# Reading a nanobody interface on CutA

The nanobody studied here covers a patch of the divalent-cation tolerance protein CutA from Thermus thermophilus. This surface consists of two helical stretches, their neighbouring loops and a few strand residues, and it mixes nonpolar side chains, charged groups and exposed backbone.

Target sequence: MEEVVLITVPSEEVARTIAKALVEERLAACVNIVPGLTSIYRWQGEVVEDQELLLLVKTTTHAFPKLKERVKALHPYTVPEIVALPIAEGNREYLDWLRENTG

Starting nanobody: QVQLVESGGGMVQPGGSLRLSCAASGFTGDNKYDSWVRRAPGKGPEWVSYIINKEGIILYADSVKGRFTISRDNAKNTLYLQMNSLKPEDTALYYCARRDDDDKPAEYWGQGTQVTVSS

A model of the two together, with the target as the first chain:
Amino acid sequence: MEEVVLITVPSEEVARTIAKALVEERLAACVNIVPGLTSIYRWQGEVVEDQELLLLVKTTTHAFPKLKERVKALHPYTVPEIVALPIAEGNREYLDWLRENTG
Amino acid sequence: QVQLVESGGGMVQPGGSLRLSCAASGFTGDNKYDSWVRRAPGKGPEWVSYIINKEGIILYADSVKGRFTISRDNAKNTLYLQMNSLKPEDTALYYCARRDDDDKPAEYWGQGTQVTVSS
Repeated sequence: MEEVVLITVPSEEVARTIAKALVEERLAACVNIVPGLTSIYRWQGEVVEDQELLLLVKTTTHAFPKLKERVKALHPYTVPEIVALPIAEGNREYLDWLRENTG
Repeated sequence: QVQLVESGGGMVQPGGSLRLSCAASGFTGDNKYDSWVRRAPGKGPEWVSYIINKEGIILYADSVKGRFTISRDNAKNTLYLQMNSLKPEDTALYYCARRDDDDKPAEYWGQGTQVTVSS
């Protein structure tokens, strides 16, 4: 099953490092790096605001366990945001390409 | 008993330089991940720089890249942060942190060293 994985990263350098590793190792077919993310969250009882980037990772359910471990090894956060969403529908040719380039 | 102790902070004028040190003791096993994190008044923690020892990878926040250099001396078990071209927005309490290699969040922090950049 095809998935989009959402990963939040603190800098472009981290984003590129993770994205290249995932594609080179065939843990993802494609990674989009989206700048301009404003993160608002609770930290030690206070609401705080940071600027971050979002990775849109195109992969498969089969690849996800290794993908998660690889991201955790490269990510500077102890508990990084790594959330998988199933692709309910898509362009068949694109999804075929996604599967062919993952695994 | 594990311990991380930061030093080298102080007051400096804009454009100046400081070198922070983080001495680690009591840790067993391999060095895995070392980082510098800073907190300015009224803000959350901001990750500054990170070493992935197993991969030989060094990463920086966009705001400090080209100005700060992270390094470590494995023989002394000491992490460094060389900070050049300091700006007022670099004013913060700087912590070193170390993270274990497993899935469980096992994160160790020092007490922090203050860096103040002002005219």

Residues are numbered sequentially along each chain, not by an antibody scheme. All structures and shifts in binding are computed predictions, and none has been checked by measurement. Each design applies one or more swaps to the best design so far. CDR1, CDR2 and CDR3 are the binder's variable loops, supported by its framework.

## CDR3 and its neighbours at the end of a target helix

Problem: What does p.Arg99Thr, in CDR3, do to the starting design?

Solution: It ranks worse, so the start is kept. Binder Arg99 hydrogen-bonds to the backbone of target His75 and Tyr77 and rests against target Thr78, whereas threonine only grazes Thr78. It is probably too short to reach that loop's backbone. Binder Lys32 and Tyr33 gain hydrogen bonds to the backbone of target Lys72, but these apparently do not compensate.

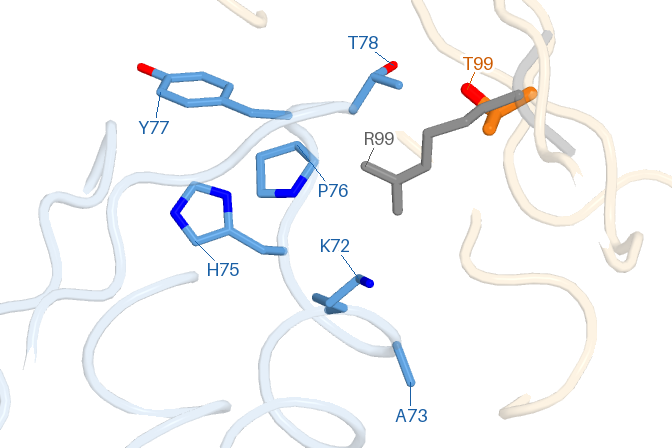
The p.Arg99Thr swap, with the old side chain in gray, the new one in orange and target residues, including His75, Tyr77 and Thr78, in blue. These views use one predicted model apiece and draw its polar contacts as dashes; the text counts only contacts that most of the models share.

Problem: How does p.Tyr33His + p.Asp101Leu + p.Lys104Leu, spanning CDR1 and CDR3, compare with the start?

Solution: This design is predicted to bind better and becomes the best design so far. Binder Tyr33 lies against target Ala73, while His33 instead hydrogen-bonds to the backbone of target His75. Binder Asp101 and Lys104 have no lasting contacts, but Leu101 now covers target Ala73 and Leu104 brushes target Glu69. Elsewhere, binder Tyr50 settles against target Leu74, and binder Asp62 lets go of target Ser11 and Glu12.

Leucine plausibly suits the small nonpolar surface of an alanine better than a charged aspartate does. The swaps arrive together, however, so none can take the credit alone.

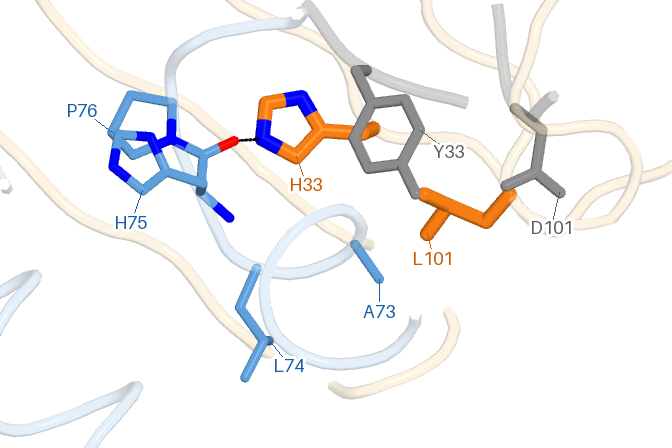
The p.Tyr33His and p.Asp101Leu swaps beside target Ala73, Leu74, His75 and Pro76.

Problem: What follows from p.Asn53Glu + p.Ala106Leu, in CDR2 and CDR3?

Solution: The ranking hardly moves, and the pair is not carried forward. Neither position engages the target steadily, before or after. Binder Arg39 gains a salt bridge to target Glu46, while binder Tyr50 stops leaning on target Leu74. A new salt bridge in a model need not mean a better design.

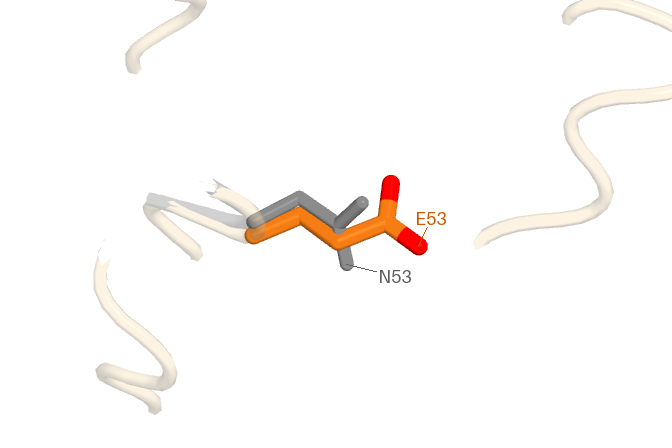
The p.Asn53Glu swap, with no target residue near enough to draw.

Problem: Where does the CDR3 pair p.Pro105Asp + p.Ala106Leu land?

Solution: It comes out ahead in the prediction, and both swaps are kept. Binder Pro105 has no steady partner, whereas Asp105 makes slight contact with target Lys72. Binder position 106 remains unengaged. A negative charge near lysine may be favorable, or removing proline may let the loop relax. The level result of the previous design, which also has Leu106, hints that position 105 matters more, but its swap is not tested alone.

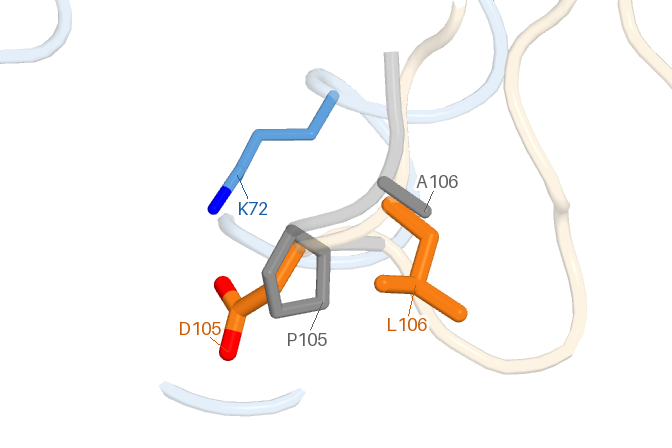
The p.Pro105Asp and p.Ala106Leu swaps with target Lys72.

Problem: Does shortening a CDR3 acid, through p.Glu107Asp, make a difference?

Solution: Predicted binding is about the same, so binder Glu107 stays. Both acids hydrogen-bond to target Thr78 and sit against it. The threonine seems to be within reach of either side chain.

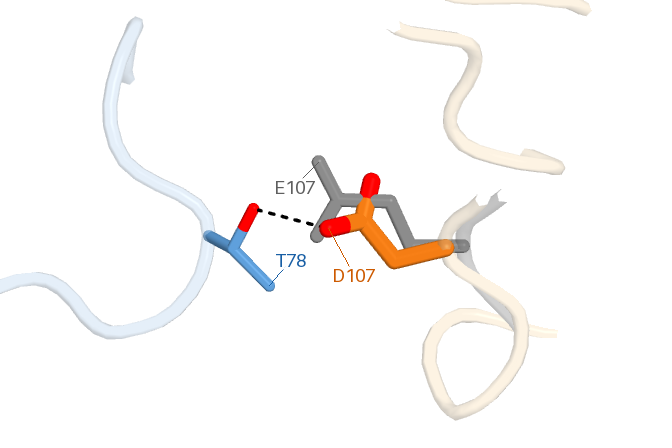
The p.Glu107Asp swap next to target Thr78.

## CDR1 and the target's exposed backbone

Problem: How does the design fare with p.Lys32Tyr, which trades a CDR1 charge for an aromatic ring?

Solution: By the model it is more likely to bind, and Tyr32 joins the best design so far. Neither lysine nor tyrosine holds a steady contact with the target here, so the contacts do not explain the gain.

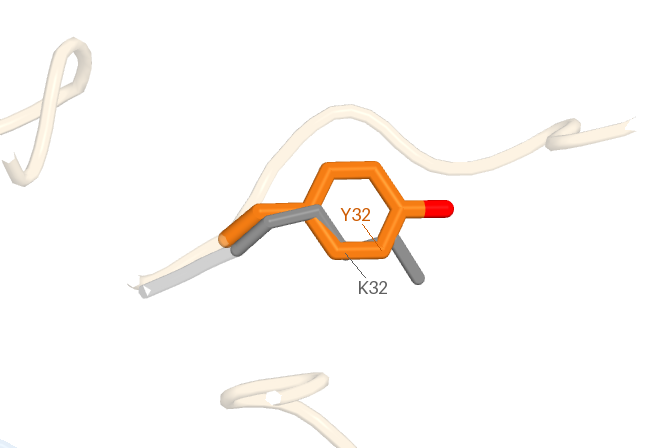
The p.Lys32Tyr swap, with no target residue within drawing range.

Problem: What happens when p.Arg99Tyr places an aromatic ring in CDR3?

Solution: The design ranks far worse and is set aside. In the best design so far, binder Arg99 hydrogen-bonds to the backbone of target Lys72, His75, Pro76 and Tyr77. Tyrosine gives up this network and lies against target Thr78. Binder Glu107 also loses its hydrogen bond to that threonine, although binder Trp47 gains contact with target Tyr77.

Arginine's long, flexible arm ends in a group that can donate hydrogen bonds to several carbonyl oxygens at once. Neither threonine nor tyrosine can do this, which probably explains why both fall behind.

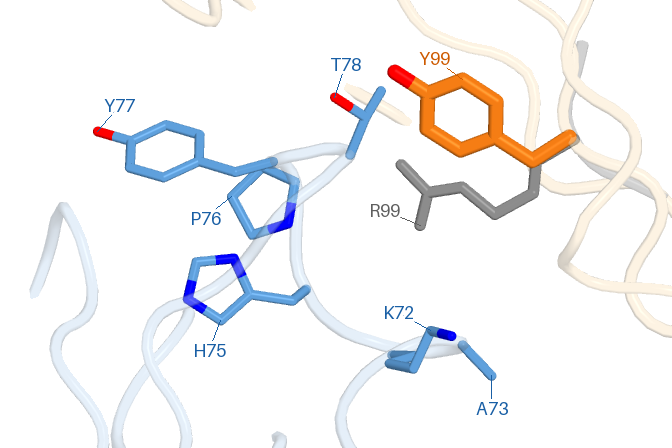
The p.Arg99Tyr swap among target Lys72, Ala73, His75, Pro76, Tyr77 and Thr78.

Problem: How does p.His33Leu + p.Asn53Ser, in CDR1 and CDR2, rank?

Solution: It comes out roughly level, and neither swap is kept. Binder His33, which at this stage hydrogen-bonds to the backbone of target Ala73, gives way to a leucine that only skims target Ala73 and His75. Binder position 53 still has no steady partner, and binder Arg39 comes to rest on target Trp43. The histidine's hydrogen bond appears dispensable in this setting.

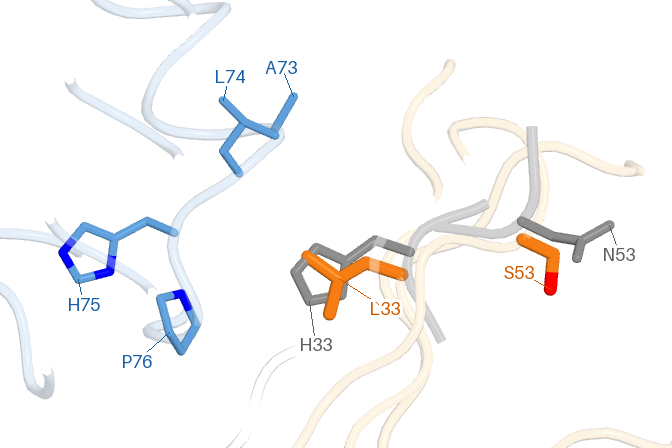
The p.His33Leu and p.Asn53Ser swaps with target Ala73, Leu74, His75 and Pro76.

## Polar contacts along the helix and loop

Problem: What is the effect of p.Glu55Gln, which turns a CDR2 acid into its amide?

Solution: The swap is expected to hurt binding greatly, so Glu55 stays. Binder Glu55 forms a salt bridge with target Arg70 on the helix. Glutamine is nearly the same size and still hydrogen-bonds to that arginine, but it is neutral. The comparison suggests that the negative charge itself matters.

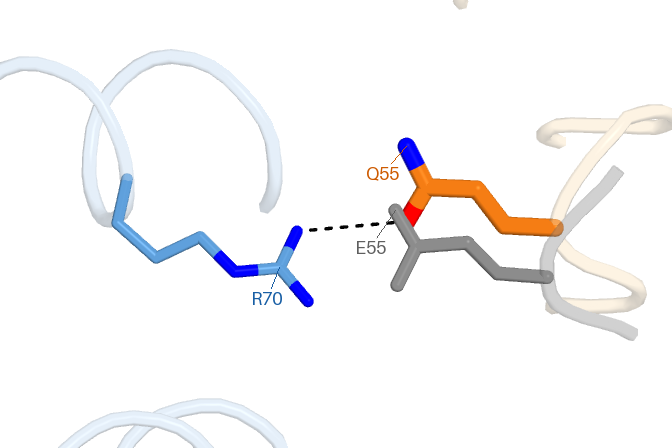
The p.Glu55Gln swap facing target Arg70.

Problem: What comes of p.His33Leu + p.Asp34Glu + p.Leu106Lys, across CDR1 and CDR3?

Solution: The prediction is essentially unchanged, and the best design so far stands. Binder Leu33 again lacks the backbone hydrogen bond to target Ala73, making only glancing contact with target Ala73, Leu74 and His75. Binder positions 34 and 106 have no stable contacts in either form. In the framework, Arg39 meets target Trp43, while Lys65 loses its salt bridge to target Glu13. That bridge may matter less than the one to target Arg70, though the other changes could mask its loss.

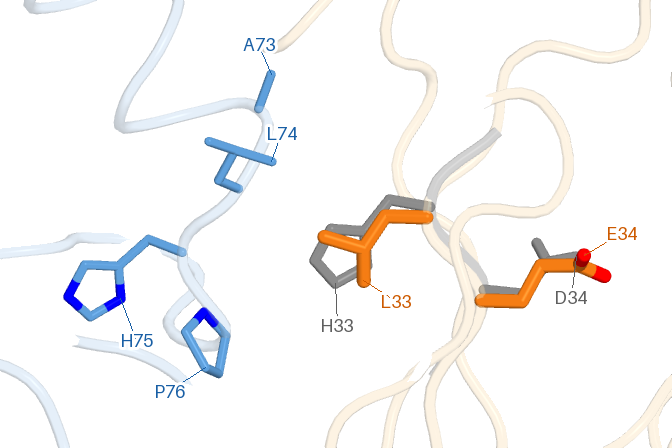
The p.His33Leu and p.Asp34Glu swaps shown with target Ala73, Leu74, His75 and Pro76.

Problem: How does an acid-to-amide swap in CDR3, p.Glu107Gln, turn out?

Solution: It ranks about the same and is not adopted. Like glutamate, glutamine nestles against target Thr78 and hydrogen-bonds to it. The partner here is uncharged, unlike target Arg70, which may be why a neutral amide serves equally well.

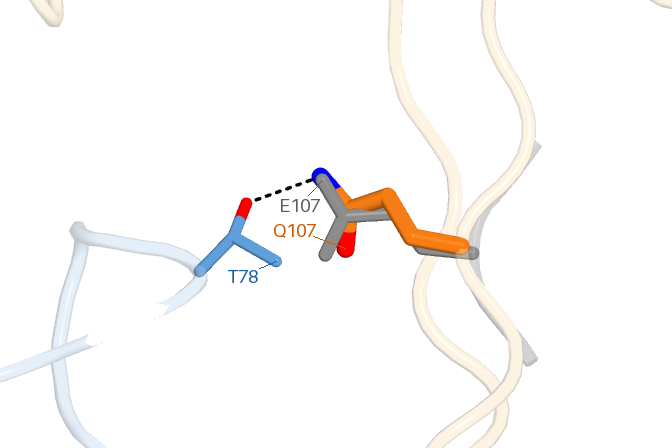
The p.Glu107Gln swap beside target Thr78.

Problem: What does the model make of p.Asn31Asp + p.His33Asn + p.Asp34Met, all in CDR1?

Solution: This design falls far behind in the prediction and is dropped. Binder Asn33 keeps the hydrogen bond to the backbone of target Ala73, and binder positions 31 and 34 have no steady contacts before or after.

The changes appear elsewhere. Binder Arg99 loses its backbone bonds to target Pro76 and Tyr77, and binder Tyr50 shifts its backbone bond from target Leu74 to Ala73. Binder Arg39 gains contacts with target Trp43 and Glu46. The swaps may disturb how CDR1 supports the neighbouring loops, but no single one can be blamed.

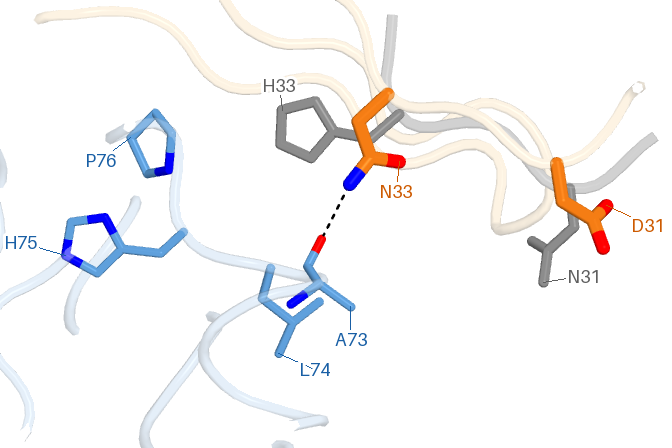
The p.Asn31Asp and p.His33Asn swaps with target Ala73, Leu74, His75 and Pro76.

Problem: Where does p.His33Gln, alone in CDR1, leave the design?

Solution: It is about as likely to bind, by the model, so His33 remains. Glutamine keeps the backbone hydrogen bond to target Ala73 and also bonds to the backbone of target His75, while binder Arg39 contacts target Trp43. Together with the leucine designs, this suggests that hydrogen bonding at binder position 33 has little influence on the ranking.

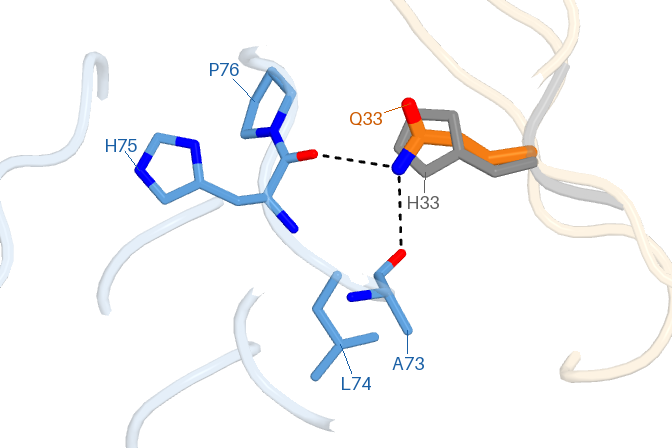
The p.His33Gln swap near target Ala73, Leu74, His75 and Pro76.

Problem: How does p.Asn53Glu + p.Glu107Phe, in CDR2 and CDR3, compare?

Solution: The prediction is close to a tie, and the pair is not kept. Binder position 53 again finds no steady partner. Binder Phe107 lies against target Thr78 without glutamate's hydrogen bond, so packing may be enough there.

Binder Arg39 meets target Trp43, and binder Arg99 moves against the like-charged target Lys72, losing its backbone bonds to target Lys72, His75 and Pro76. Its bond to target Tyr77 survives. That bond is missing from every design that ranks worse, so it may be especially important.

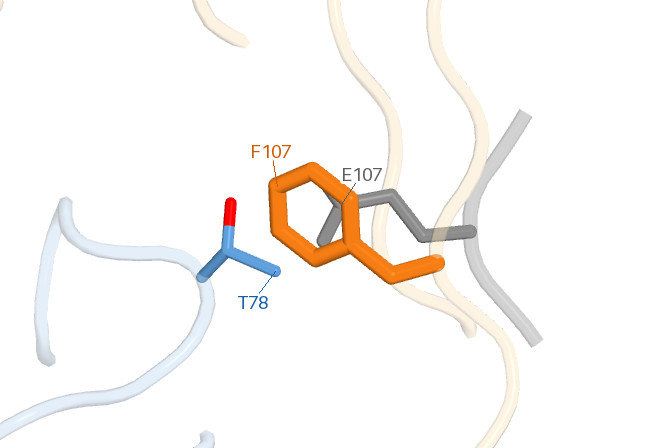
The p.Glu107Phe swap against target Thr78.

## The interface as a whole

The best design overall carries p.Lys32Tyr + p.Tyr33His + p.Asp101Leu + p.Lys104Leu + p.Pro105Asp + p.Ala106Leu. It ranks far better than the start, and its interface is modelled with confidence.

Final nanobody: QVQLVESGGGMVQPGGSLRLSCAASGFTGDNYHDSWVRRAPGKGPEWVSYIINKEGIILYADSVKGRFTISRDNAKNTLYLQMNSLKPEDTALYYCARRDLDDLDLEYWGQGTQVTVSS

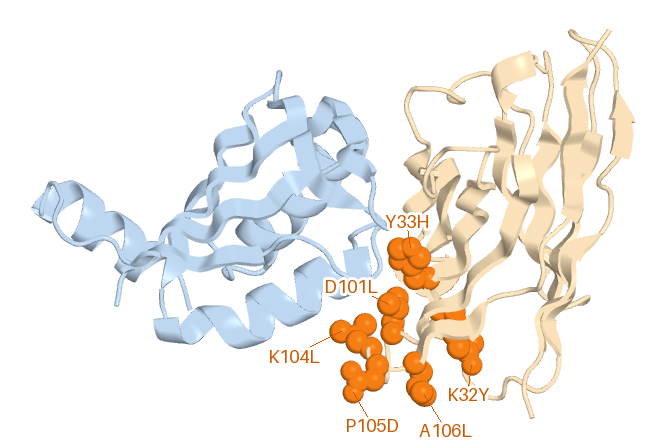
The final complex, with CutA in pale blue, the nanobody in pale orange and side chains that differ from the start as orange spheres.

Against this surface, the predictions favor arginine at binder position 99, bonding to the target backbone around Tyr77, and a negatively charged glutamate at binder position 55, opposite target Arg70. They also favor the combination that includes binder Leu101 on target Ala73 and binder Leu104 along target Glu69 and Lys72. Binder Tyr32 and the Asp105 and Leu106 pair are preferred for less certain reasons.

Further packing comes from binder Pro45 on target Trp43, binder Trp47 on target Pro10, Val14 and Pro76, binder Tyr50 on target Leu74 and Pro76, and binder Leu59 on target Val14 and Thr17. None of these positions is varied, so their preferences are untested.

There is latitude at binder position 33, where histidine, glutamine and leucine appear in similarly ranked designs, and at 107, where an acid, an amide or an aromatic ring can lie against target Thr78. The predictions argue against threonine or tyrosine at binder position 99, against neutralizing binder Glu55, and against combined CDR1 swaps that draw binder Arg99 away from the backbone of target Tyr77.